# Side-chain replacements in a minibinder against a cupin domain protein

The target is a cupin domain-containing protein from Pseudomonadota, possibly one domain of a longer chain. The site is a face of β-strands and the loops bordering it.

Target sequence: MPIKLEITIPPHTALPWHQHPVPNTAYVVSGELTVEDRLSGKSLKVSAGQAFAESVNASHRGVTGDKEAVVIVTYSGVEEIPLSIPDKGEKAEFEHIK

The starting minibinder, 92 residues long: SKELRVKIAVAGNKAIADMQSDQELKNNVKGFAAIIRFNVKTVAKFGSKKQKKEFKKNLKRIIKRLAKVAGDSKEVKSYIVEFKKLLDLLDN

The target's strands present K4, T25, Y27, V29, A51 to A53, I72 and T74, while its loops add P2, P23, E54 to V56 and S76. The binder meets them with its first two helices and the connecting loop. All complexes here are modeled, so structures and binding outcomes are predictions, not measurements. Each candidate is built from, and compared with, the best design so far: the incumbent.

## E24G and F32Y

In binder helix 2, E24 touches target S55 and hydrogen-bonds to the backbone of target V56, while F32 rests on target P23. The pair has essentially no effect on predicted binding and is not kept. G24 makes no lasting contact and Y32 stays on the proline, suggesting that the glutamate's hydrogen bond is dispensable.

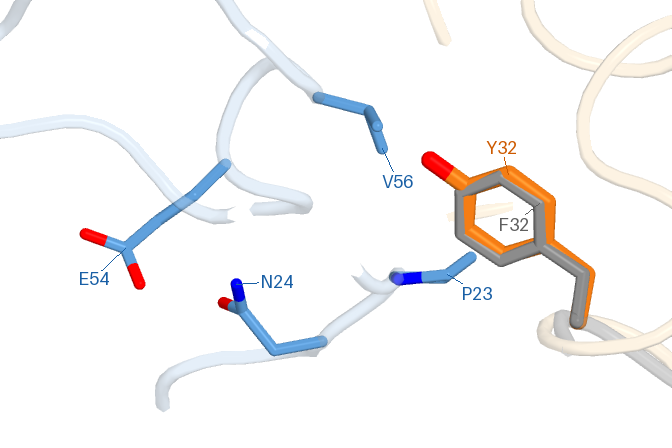
F32Y near target P23, N24, E54 and V56, with the old side chain gray, the new one orange and target residues blue. Throughout, dashed lines are the polar contacts of just the one model drawn; the discussion ignores those that don't recur across predictions.

## G12N and A15Y

In binder helix 1, G12 grazes target T25 and A51, and A15 sits against target A51, F52 and A53. Together, these replacements are predicted to make a far worse binder. No reliable bound arrangement emerges, so there are no new contacts to read. Larger side chains may simply not fit this close to the strands.

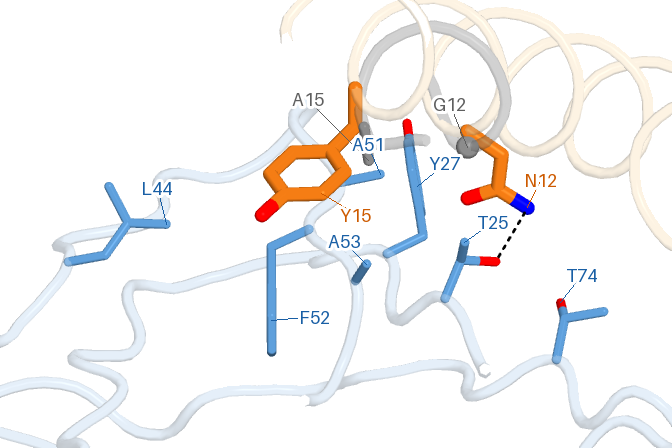
A15Y and G12N with target T25, Y27, A51, F52 and A53.

## M19Y and N39D

Binder loop residue M19 leans on target A53, while N39 in helix 2 has no stable partner. With both replacements included, the candidate is expected to outbind the incumbent, and it takes over.

Y19 keeps the alanine contact and hydrogen-bonds to the backbone of target E54, and D39 just reaches the oppositely charged target K4. Binder Q20 gains a hydrogen bond to target S55, and binder F32 and I35 reach target A53 and T74, although binder E24 loses its hydrogen bond. A better-anchored loop and complementary charge could both contribute.

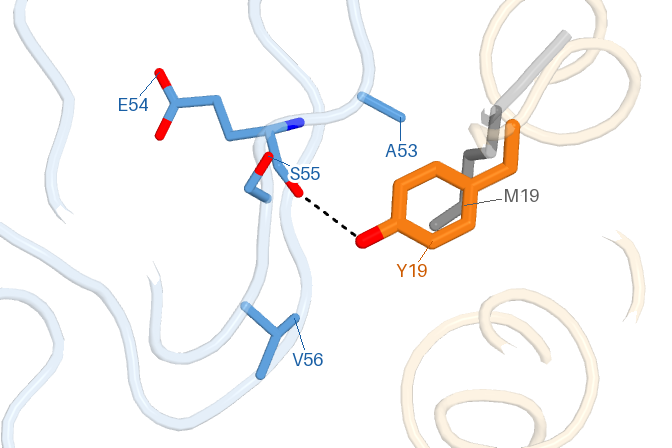
M19Y with target A53, E54, S55 and V56.

## A15I and N28L

Binder A15 lies on target A51 to A53, and N28 in helix 2 contacts target P23 and V56. For this binder, the pair greatly hinders predicted binding. Both new residues keep their partners, but binder Y19 and Q20 lose their hydrogen bonds. Branched isoleucine may prop the helix away from the strand, though losing the asparagine's polar group could also matter.

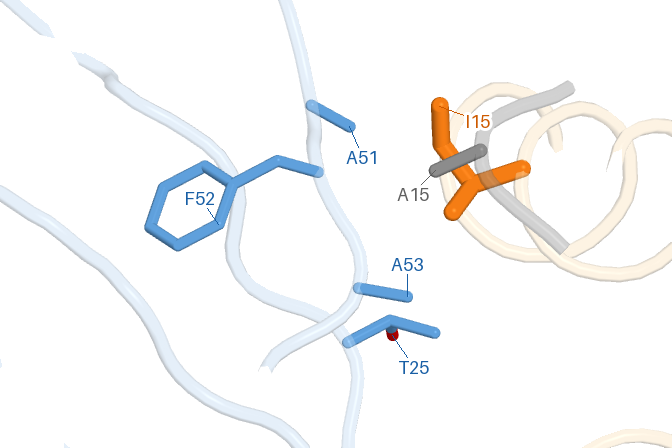
A15I with target T25, A51, F52 and A53.

## A11G and F32V

A11 in binder helix 1 touches target Y27, and binder F32 spans target P23 and A53. Compared with the incumbent, this candidate is predicted to have reduced affinity. G11 only brushes target A51, V32 retains just the proline, and both loop hydrogen bonds disappear. The smaller residues probably leave the interface underfilled.

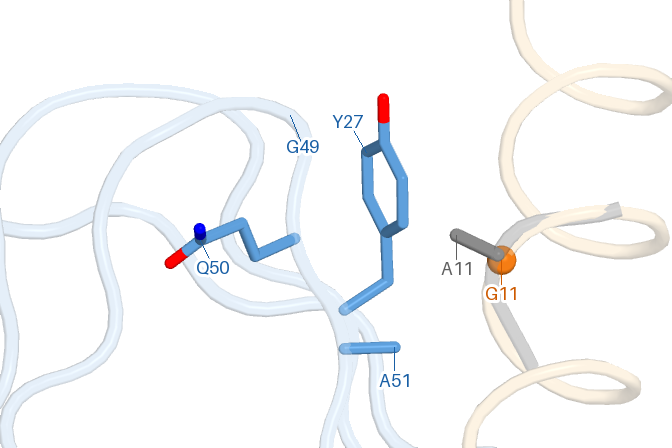
A11G with target Y27, G49, Q50 and A51.

## I8T and G31A

I8 in binder helix 1 meets target Y27 and I72, while G31 in helix 2 skims target P23 and S76. This variant is predicted to bind the target better, and it becomes the incumbent.

T8 keeps both partners, and A31 settles onto target P23. Binder L4 now reaches target V29 and I72, and binder A34 reaches target S76. Alanine may fill a small gap and steady its helix, while the smaller threonine may let helix 1 seat differently. Neither is tested alone.

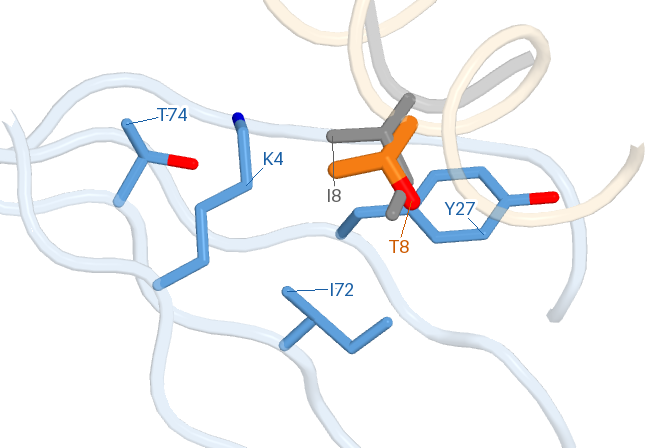
I8T with target K4, Y27, I72 and T74.

## L4F and Q20L

L4 in binder helix 1 lies against target V29 and I72, and binder loop residue Q20 hydrogen-bonds to target S55. Replacing both sharply weakens predicted binding. F4 keeps only the valine, and L20 makes no lasting contact. Leucine's side chain cannot hydrogen-bond, a likely cost, and the rigid phenyl ring may also fit poorly.

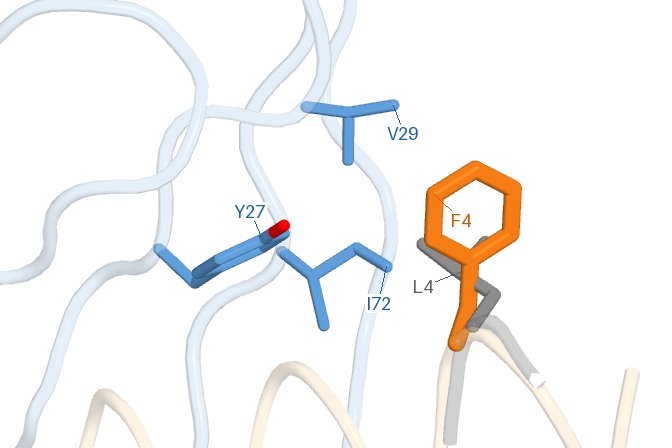
L4F with target Y27, V29 and I72.

## F32Y and A34V

In binder helix 2, F32 bridges target P23 and A53, and A34 touches target S76. The predicted result is a much worse binder. V34 keeps the serine, but Y32 loses target A53 and both loop hydrogen bonds go. Tyrosine seemed tolerated in the starting design, so its hydroxyl may conflict specifically with the Y19 loop arrangement. Valine's bulk may add to the cost.

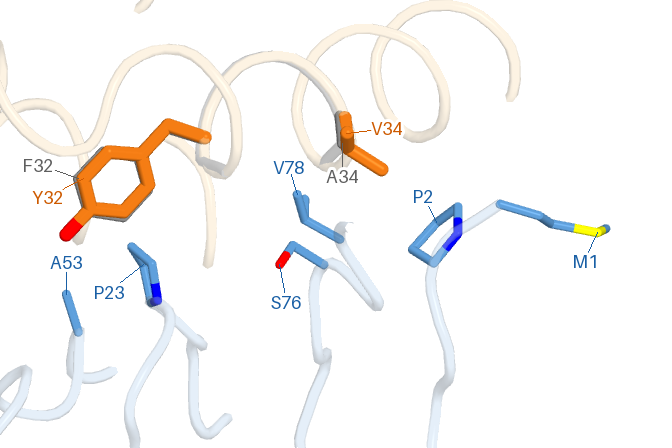
A34V and F32Y with target P2, P23, A53 and S76.

## Y19K and I62V

Binder Y19 covers target A53 and E54 and bonds to the latter's backbone. I62 in helix 3 has no regular contact with the target. With these replacements, the binder is expected to underperform the incumbent. K19 retains only the alanine, binder Q20 loses its hydrogen bond, and V62 remains unengaged. Losing tyrosine is the likelier cause, although an effect of V62 on the fold is possible.

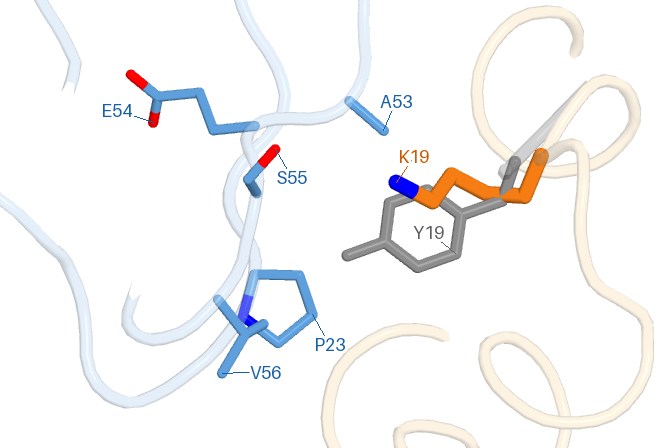
Y19K with target P23, A53, E54, S55 and V56.

## A31G and F32Y

Binder A31 and F32 share target P23, with F32 also reaching target A53. Here, the pair hinders modeled binding. G31 merely skims the surface, Y32 keeps only the proline, and both loop hydrogen bonds vanish again. This fits a cost from the missing methyl, the added hydroxyl, or both.

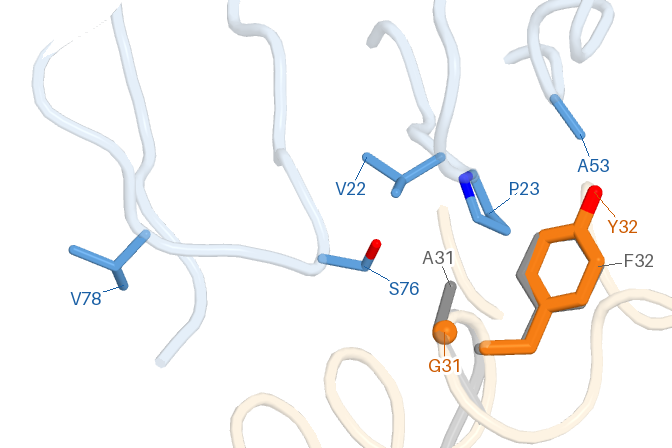
F32Y and A31G with target V22, P23, A53 and S76.

## A31G and A34V

These alanines in binder helix 2 rest on target P23 and S76, respectively. Relative to the incumbent, replacing them is predicted to reduce affinity. V34 adds target P2 and the loop hydrogen bonds survive, but G31 hardly reaches the proline. Looser packing there, or crowding by valine, may outweigh the added contact.

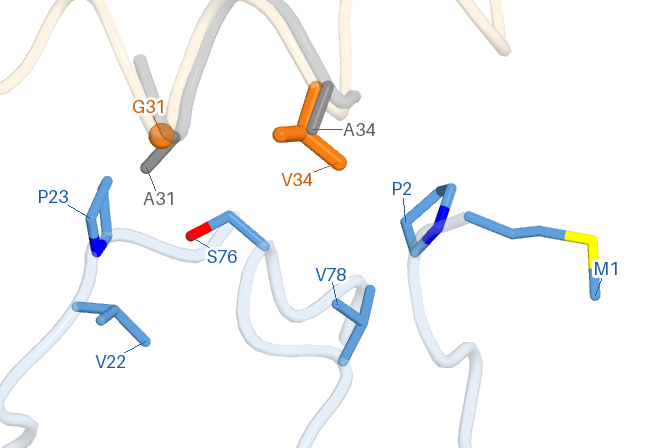
A34V and A31G with target P2, V22, P23 and S76.

## A31V and F32S

Binder A31 contacts target P23, as does F32, which extends to target A53. This variant is expected to bind far worse. V31 adds target V22, but S32 has no stable partner, binder N28 leaves the proline, and binder Q20 loses its hydrogen bond. A larger neighbor apparently cannot substitute for the aromatic ring.

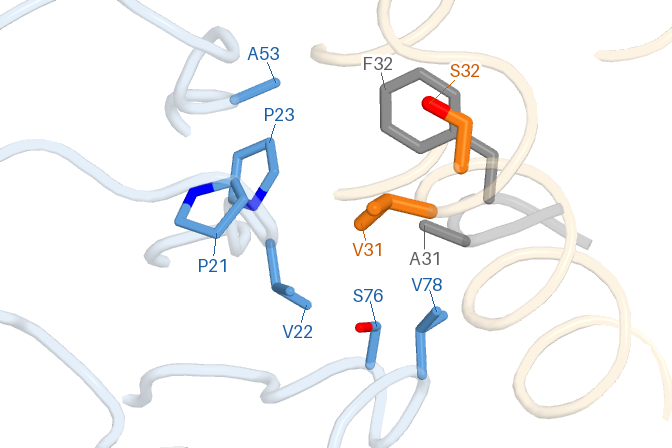
A31V and F32S with target V22, P23, A53 and S76.

## A11L and I35M

Binder A11 faces target Y27, and I35 in helix 2 sits on target T74 and S76. The replacements greatly weaken computed binding. L11 keeps the tyrosine and M35 adds target N24 and T25, but binder F32 loses target A53 and binder A34 loses target S76. The longer side chains may push their neighbors off the surface.

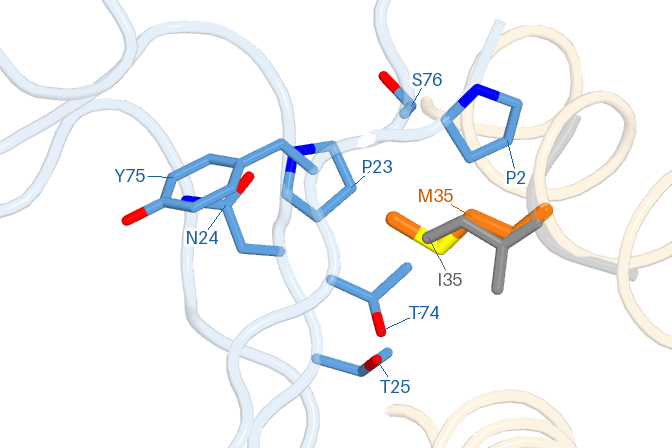
I35M with target N24, T25, T74 and S76.

## A34I and D39N

Binder A34 touches target S76, and in this incumbent D39 forms a salt bridge with target K4. The candidate is predicted to be a worse binder. I34 adds target P2, whereas neutral N39 has no lasting partner. The lost charge pair is a plausible cause, confounded by extra bulk at binder position 34.

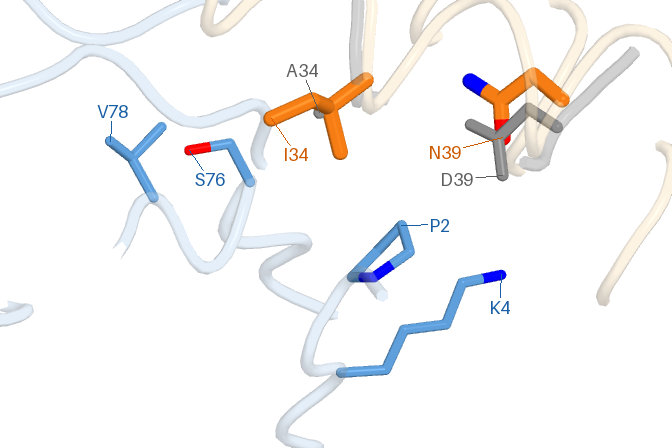
A34I and D39N with target P2, K4, S76 and V78.

## L4I and Q20E

Binder L4 contacts target V29 and I72, and binder Q20 bonds to target S55. With both replacements, predicted binding tracks the incumbent closely, so the incumbent stays. I4 keeps only the valine, while E20 preserves the hydrogen bond. Since F4 also lost target I72, that loss alone seems unlikely to explain the L4F and Q20L result.

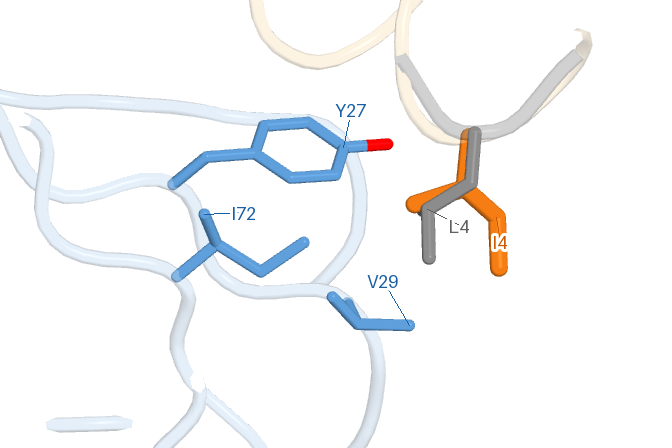
L4I with target Y27, V29 and I72.

## T8I and D39F

Binder T8 meets target Y27 and I72, and binder D39 pairs with target K4. For this binder, the combination is predicted to hinder binding. I8 keeps both partners, but binder L4 shifts from target V29 and I72 to Y27. F39 gives up the salt bridge and touches target T74, which binder I35 loses. Either the missing charge or the rearranged packing could be responsible.

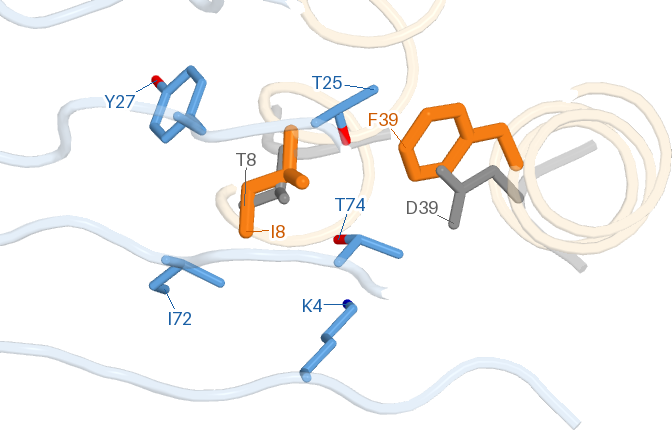
T8I and D39F with target K4, T25, Y27, I72 and T74.

## The resulting design

The best predicted binder is the I8T and G31A candidate, which also carries M19Y and N39D.

Its sequence: SKELRVKTAVAGNKAIADYQSDQELKNNVKAFAAIIRFDVKTVAKFGSKKQKKEFKKNLKRIIKRLAKVAGDSKEVKSYIVEFKKLLDLLDN

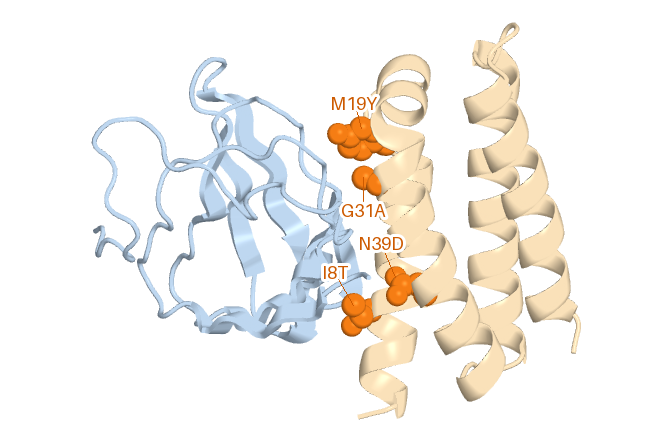
The final complex, with the target pale blue, the binder pale orange and side chains that differ from the start as orange spheres.

## What this target wants

Because replacements come in pairs, preferences at single positions are inferences. In binder helix 1, the predictions favor a low profile against the strands: an aliphatic residue at 4, threonine at 8 beside target Y27, and small residues at 11, 12 and 15.

In the binder loop, they favor tyrosine at 19 for the backbone of target E54, and glutamine or glutamate at 20 for target S55. In helix 2, they favor N28, A31 and F32 around target P23, A34 and I35 by target S76, and aspartate at 39 opposite target K4.

The predictions argue against enlarging binder positions 11, 12, 15 and 34, shrinking F32, using Y32 alongside Y19, or removing the charge at 39. Extra contacts alone are a poor guide, while every candidate that loses a hydrogen bond from binder position 19 or 20 is predicted to bind worse.